# Reading the interface of a minibinder against a Saccharibacter protein

The starting design is a 72-residue minibinder whose three helices lie across strands and loops of its target, an invasion associated locus B family protein from Saccharibacter. All structures and binding effects here are computed, and none is measured.

Target: MMKKVFLLALLGWMVMGPQEGAQAASSLPDGVTSLNETYQDWSLSCHVKDNQTDCSVTQQAYDSKTQQRFFSIKFRPQGDQTHGVALLPFGLDLNHGLTIVTDGLPVGDIYSFTTCLPEGCIVPLDLDEGQFSALEKSQHASLSFMTLSGHVMKLPLSSAGLEKALERAHALTR

Starting binder: SDEEFLKMIDEGAEKALEPRLKAFLDFLEENMEELKLTFEEKLEINRKDYKERREKTPVKKLKEFYNFIHGN

Computed backbone of the complex, before any changes:
Amino acid sequence: MMKKVFLLALLGWMVMGPQEGAQAASSLPDGVTSLNETYQDWSLSCHVKDNQTDCSVTQQAYDSKTQQRFFSIKFRPQGDQTHGVALLPFGLDLNHGLTIVTDGLPVGDIYSFTTCLPEGCIVPLDLDEGQFSALEKSQHASLSFMTLSGHVMKLPLSSAGLEKALERAHALTR
Amino acid sequence: SDEEFLKMIDEGAEKALEPRLKAFLDFLEENMEELKLTFEEKLEINRKDYKERREKTPVKKLKEFYNFIHGN
Repeated sequence: MMKKVFLLALLGWMVMGPQEGAQAASSLPDGVTSLNETYQDWSLSCHVKDNQTDCSVTQQAYDSKTQQRFFSIKFRPQGDQTHGVALLPFGLDLNHGLTIVTDGLPVGDIYSFTTCLPEGCIVPLDLDEGQFSALEKSQHASLSFMTLSGHVMKLPLSSAGLEKALERAHALTR
Repeated sequence: SDEEFLKMIDEGAEKALEPRLKAFLDFLEENMEELKLTFEEKLEINRKDYKERREKTPVKKLKEFYNFIHGN
């Protein structure tokens, strides 16, 4: 192997000034201000602003015909807590509420729809630690709801990658 | 302003509600005749639900939810 390729490596070292700027007060790797990672069925997104790192962990579904987003489930760590929001489609009986089912067992109580936005209807999902553990470790998770047709339906949720995505988000926002 | 924000989400919902309801029903592959409610009756129920909940929700909370789903 020829050591004359070493001249190109020396030029790389002469521009080390820009790389030293990458050690700024960011908790993200290499001092970046935006990070996106995929953990199986969950997407991690982080941003740094004013020396604060905010992360979210999201699962979304789109209609294959129209490419419109039907729903998203988003969790955001804040300190030692994690706040969640489900965005569900129009066409539901909002007074029926939403339940989370993991491996055939309900997690927590019935969650209430609060309001709707142009994108759909909002359900806060502020799970406690035990409820997150049940969801993260589940093999089959779903959201259960009632349509305006009076049909009780289940929206499948994958827990695949959720635990690792949330662990990563907490580590990056500590 | 709060009035401009409320106008924005109301106009957005007026445009979005009907096609999004249709997309959800297509996603479920559901027979719309099961309960004798027509698509138009379901649409009117959804419009009423939107209005009632939006009106009872403080603008601060609406902005928090909006930013939550659009943020990061």

Helix 1 rests on target Pro118, Phe90 and Phe70. Helix 2 runs from target Leu148 to Leu94 and Thr115, and helix 3 covers strand residues including target Val85 and Ile122. Every mutation is in the binder, and each mutant is built on and compared with the reference, the best design so far.

## 1. K42R

K42R, in helix 2, is a better predicted binder and becomes the reference. Like lysine, arginine lies against target Leu148 and hydrogen-bonds to target Ser149. Binder Lys36 also reaches that serine, while binder Leu21 leaves target Phe90. These small shifts do not clearly explain the gain.

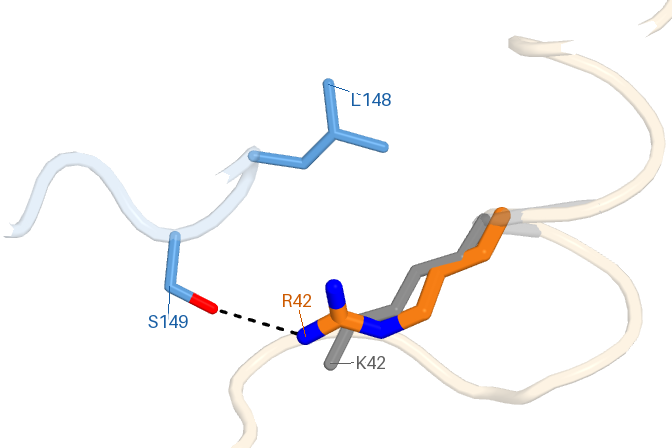
K42R beside target Leu148 and Ser149, with the old side chain gray, the new one orange and target residues blue. Throughout, dashed lines are the polar contacts of just the one model drawn; the description keeps to bonds found in a majority of the models.

## 2. Y66L

Y66L, in helix 3, scores far below the reference. Tyrosine rests on target Leu117, whereas the mutant cannot be placed reliably on the target. Leucine is hydrophobic too, so the ring's size or shape may matter, perhaps for the binder's own fold.

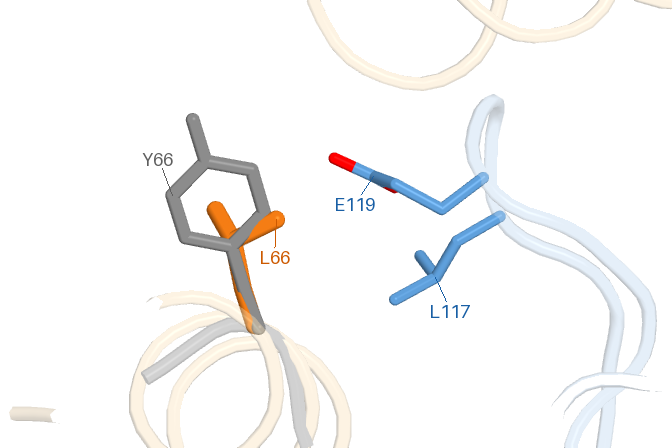
Y66L with target Leu117 and Glu119.

## 3. L35M + Y50D

L35M + Y50D underperforms badly in silico and yields no trustworthy binding arrangement. Loop residue Leu35 only grazes target Ser149, while Tyr50 in helix 2 covers target Cys116. Replacing that ring with a short, charged group is the likelier problem, though the mutations are not separated.

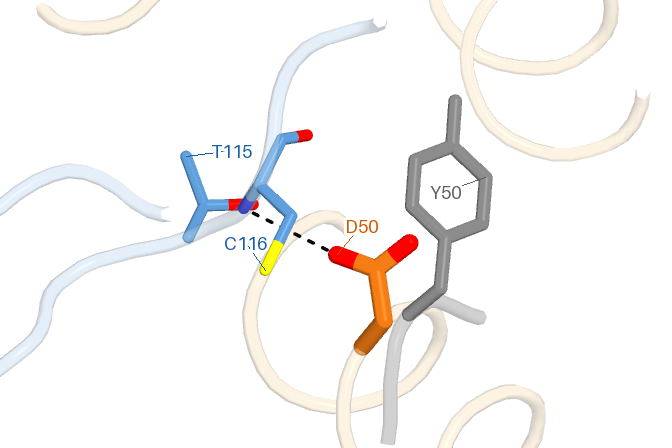
Y50D with target Thr115 and Cys116.

## 4. R54A

R54A, in helix 2, is predicted to destabilize the complex greatly. Arginine hardly meets target Thr115, and alanine even gains a backbone hydrogen bond to it. However, binder Lys36, Leu62 and Tyr66 lose contacts. Arg54 may help position the binder's parts, a role its own target contacts would not reveal.

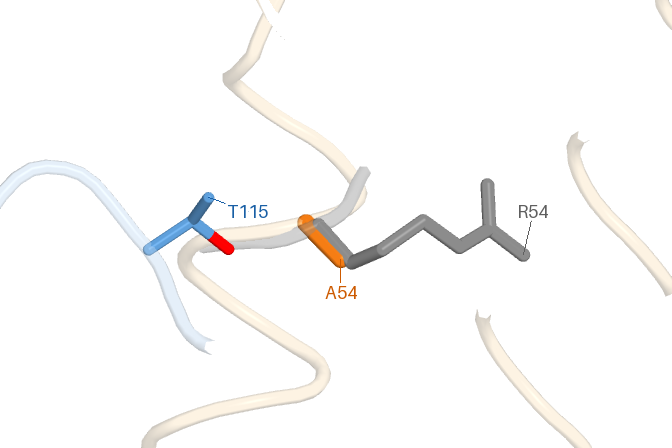
R54A with target Thr115.

## 5. R42K + N46R

R42K + N46R, both in helix 2, is a much poorer predicted binder, with no dependable placement. Lys42 merely restores the starting residue, so suspicion falls on position 46. Asparagine hydrogen-bonds to the backbone of target Gly91, and arginine may be too long for that close approach.

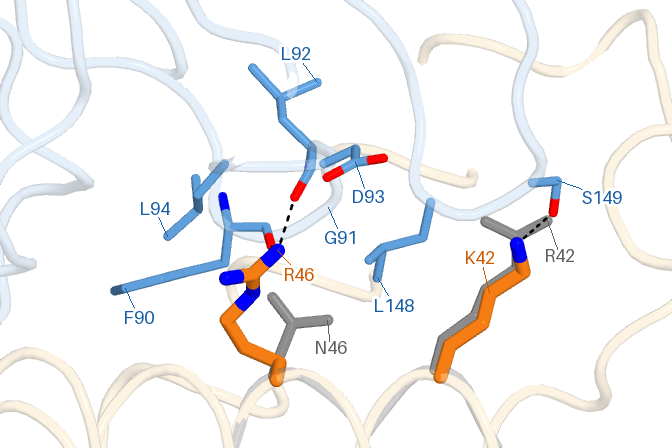
N46R and R42K with target Phe90 through Leu94, Leu148 and Ser149.

## 6. I69V

I69V, in helix 3, scores level with the reference and is not kept. Valine preserves isoleucine's contact with target Leu117 and adds target Leu87, so either branched side chain seems to suit this hydrophobic patch. Binder Tyr66 loses its contact with that same Leu117 at no evident cost.

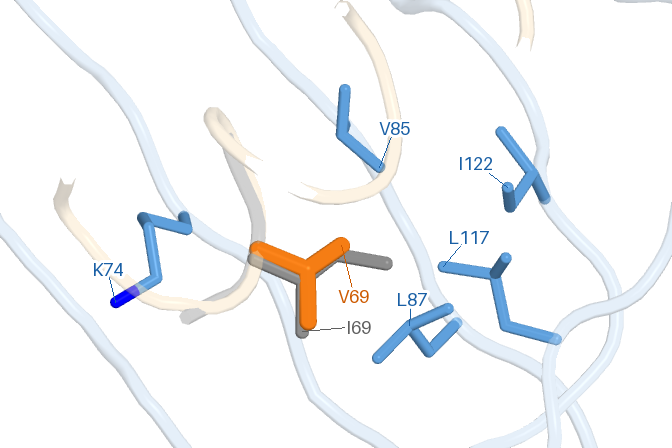
I69V with target Lys74, Val85, Leu87, Leu117 and Ile122.

## 7. E34L + N72S

E34L + N72S scores below the reference. Loop residue Glu34 brushes target Ser149 and His151, but leucine finds no lasting partner. At the C-terminus, serine exchanges a faint contact with target Arg76 for packing on target His47 and a backbone hydrogen bond to target Ser56. The added contacts bring no net benefit, and neither mutation can be singled out.

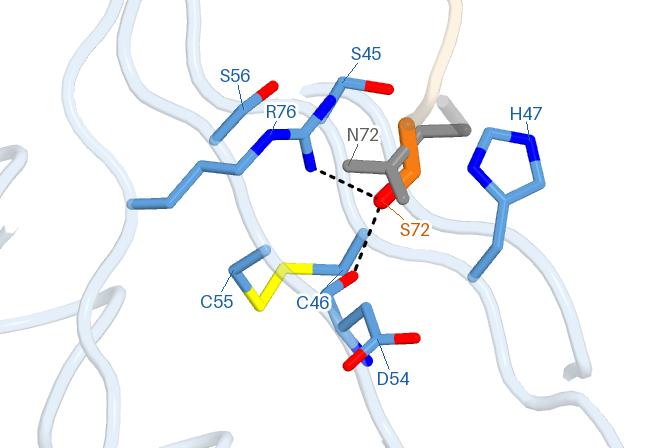
N72S with target His47, Ser56, Arg76 and nearby residues.

## 8. E30V + E34V + R53D

E30V + E34V + R53D underperforms by a wide margin in silico. Val30 in helix 1 gives up a salt bridge to target Lys65, and Val34 makes no persistent contact. In helix 2, Arg53 lies over target Leu94 and Thr115 and hydrogen-bonds to target Asn95 and the Phe113 backbone. Aspartate, short and unable to donate those bonds, only skims the surface. Any of the three could contribute.

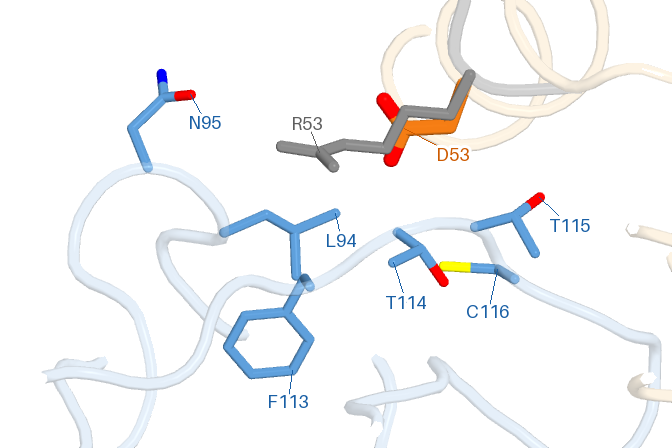
R53D with target Leu94, Asn95 and Phe113 through Cys116.

## 9. N72E

N72E leaves predicted binding about unchanged and is not adopted. Like asparagine, glutamate only brushes target Arg76, and it also grazes target Lys49. A terminal charge near basic residues apparently earns little without a firm salt bridge.

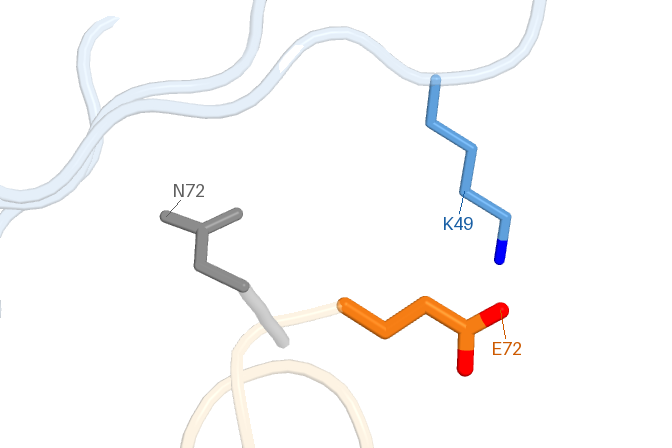
N72E near target Lys49, with the old binder laid onto the new pose.

## 10. R53I + L62E + F68V

R53I + L62E + F68V is a poorer predicted binder. Isoleucine keeps packing on target Leu94 and Thr115 but cannot make arginine's hydrogen bonds. In helix 3, Glu62 adds a hydrogen bond to that threonine, while Val68 loses the ring's reach to target His83 and Gly84. The losses at 53 and 68 are both plausible causes.

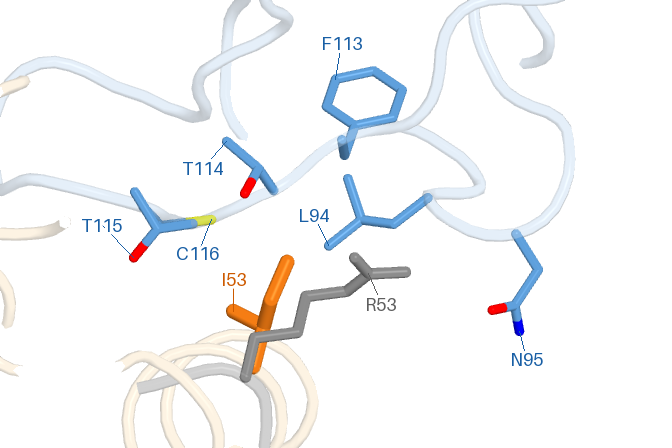
R53I with target Leu94, Asn95 and Phe113 through Cys116.

## 11. E34F

E34F scores far below the reference. The ring only grazes target His151, and glutamate's faint contact with target Ser149 disappears, too little to explain the drop. All three hydrophobic replacements here occur in poorer mutants, suggesting that this loop position prefers a polar side chain, although only phenylalanine is tested alone.

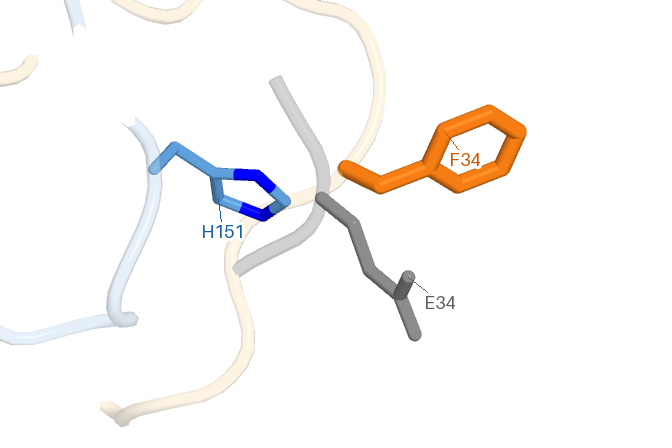
E34F with target His151.

## 12. E33V

E33V, one position earlier in the loop, is predicted to stabilize the complex greatly and becomes the reference. Glutamate hydrogen-bonds to target Thr147 and touches target His151, and valine keeps only the histidine contact. Perhaps the hydrogen bond never repays the cost of stripping water from a charged group, making a small nonpolar residue the better fit.

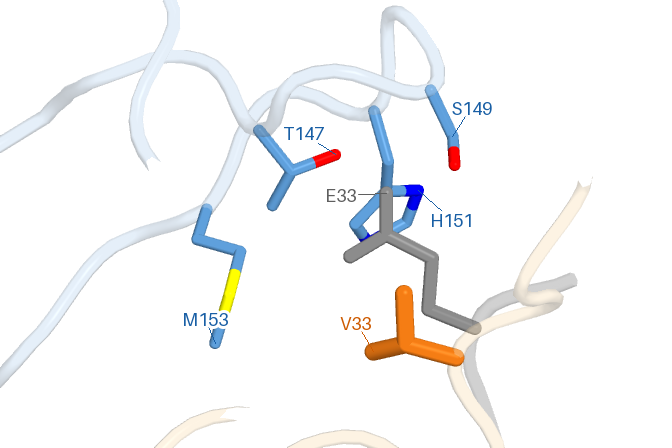
E33V with target Thr147, Ser149, His151 and Met153.

## 13. L28F + R53N + F68W

L28F + R53N + F68W underperforms in silico. In helix 1, Phe28 keeps target Met153 but trades target Thr147 for Phe70 and Leu155. Trp68 covers the same residues as phenylalanine. Asn53 stays on target Thr115 but loses target Leu94, Asn95 and Phe113. Arg53 is thus replaced in three poorer mutants, though never alone.

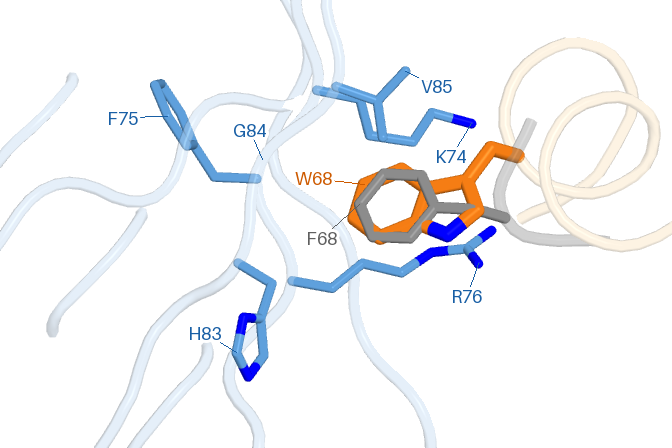
F68W with target Lys74 through Arg76 and His83 through Val85.

## 14. R20K + F65L

R20K + F65L outperforms the reference in silico and replaces it. In helix 1, Lys20 keeps target Phe90 and gives up hydrogen bonds to target Gln68 and Pro118, but it also ends a close approach to the like-charged target Arg69. Leu65 in helix 3 holds target Thr114 and Ile122 while releasing target Pro124. Binder Ala16 and Leu21 settle onto target Phe90. Reduced repulsion may help, but the credit belongs to the pair.

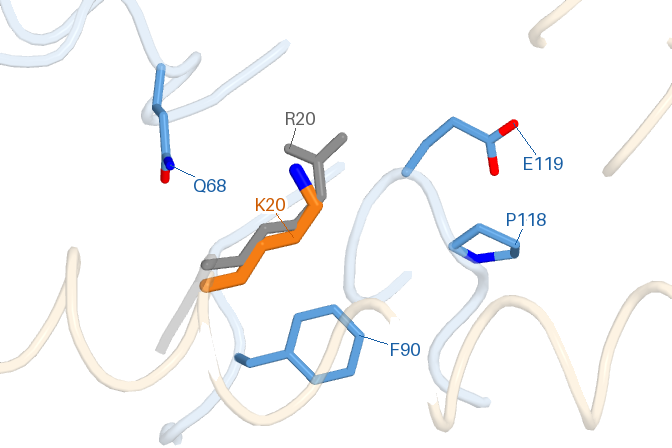
R20K with target Gln68, Phe90, Pro118 and Glu119.

## 15. E52K

E52K, in helix 2, makes no appreciable difference to predicted binding and is set aside. Neither side chain keeps a contact with the target, which probably explains why reversing the charge matters so little.

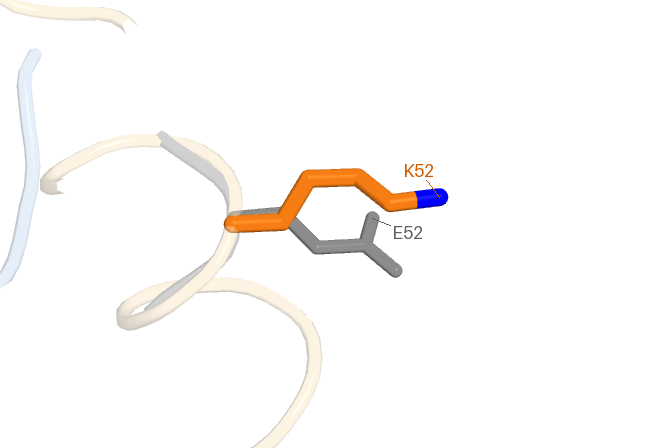
E52K, with no target residue close enough to draw.

## 16. A13Y

A13Y, in helix 1, scores about even with the reference, which stays. Tyrosine turns alanine's glancing contacts with target Phe90 and Cys116 into real packing. Binder Tyr50 meanwhile loses its contact with that phenylalanine, so one ring may simply be standing in for another.

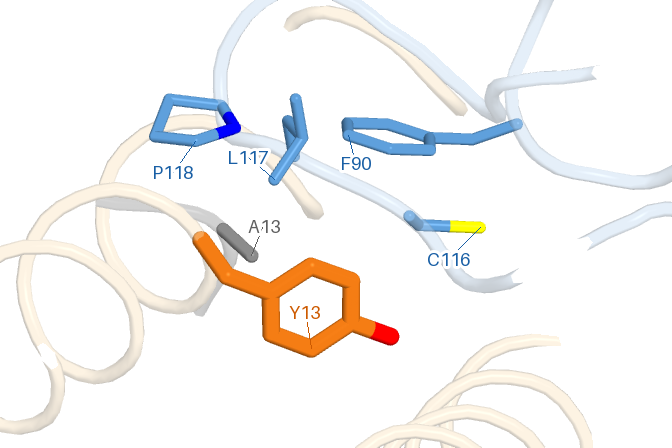
A13Y with target Phe90, Cys116, Leu117 and Pro118.

## 17. A13Y + E29K + R42N

A13Y + E29K + R42N is a better predicted binder and is kept. Tyr13 again packs on target Phe90 and Cys116, and position 29 in helix 1 remains out of contact. Asn42 loses the hydrogen bond to target Ser149 and only brushes target Gly91 and Leu148, while binder Lys20 gains a bond to the target Pro118 backbone. Since A13Y alone is neutral, the gain seems to need at least one other mutation, but the contacts do not reveal which.

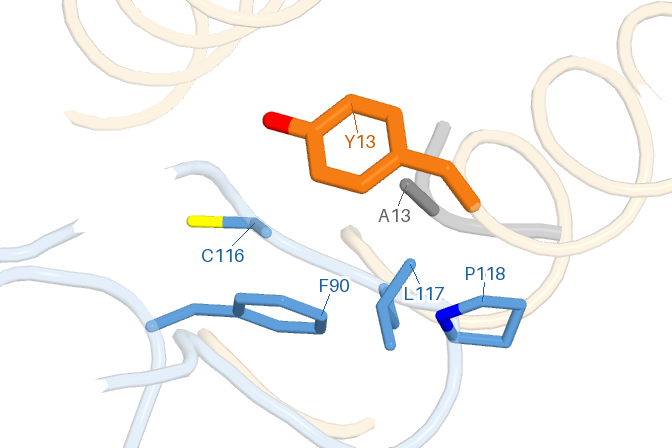
A13Y in the triple mutant, with target Phe90, Cys116, Leu117 and Pro118.

## The final design and what the target wants

Mutant 17 is the best design overall. It carries A13Y + R20K + E29K + E33V + K42N + F65L relative to the start, scores far above it, and has a confidently predicted interface.

Final binder: SDEEFLKMIDEGYEKALEPKLKAFLDFLKENMVELKLTFEENLEINRKDYKERREKTPVKKLKELYNFIHGN

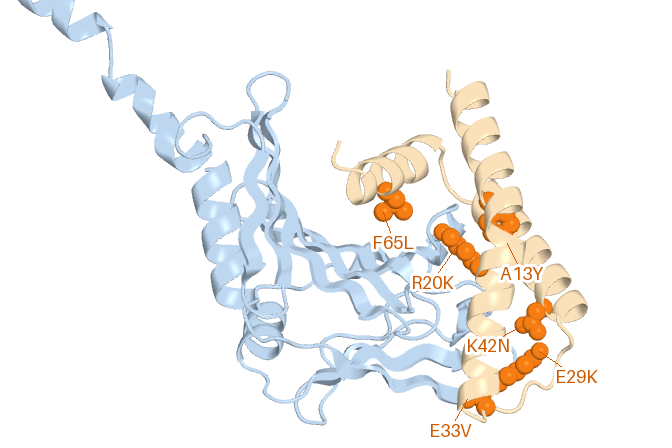
The final complex, with the target pale blue, the binder pale orange and side chains that differ from the start as orange spheres.

The predictions favor a broad hydrophobic footprint. Binder Leu17 and Leu21 cover target Phe90, while binder Phe24, Phe27 and Leu28 span target Leu92, Phe70 and Met153. Of these, only Leu28 is varied. Val33 against target His151 is the clearest single gain. Aromatic rings at binder positions 50, 66 and 68 appear worth keeping, with the direct evidence at 66, whereas 69 accepts isoleucine or valine. Lys20 and Leu65 are favored together.

The polar anchors appear to be binder Asn46, at the target Gly91 backbone, and binder Arg53, at target Asn95 and Phe113, though neither is tested alone. Position 42 accommodates several polar residues, and 52 and 72 tolerate changes in charge. The predictions argue against hydrophobic residues at 34, a long side chain at 46, and shortening Arg53 or Arg54. Extra contacts alone are a poor guide to predicted binding on this surface.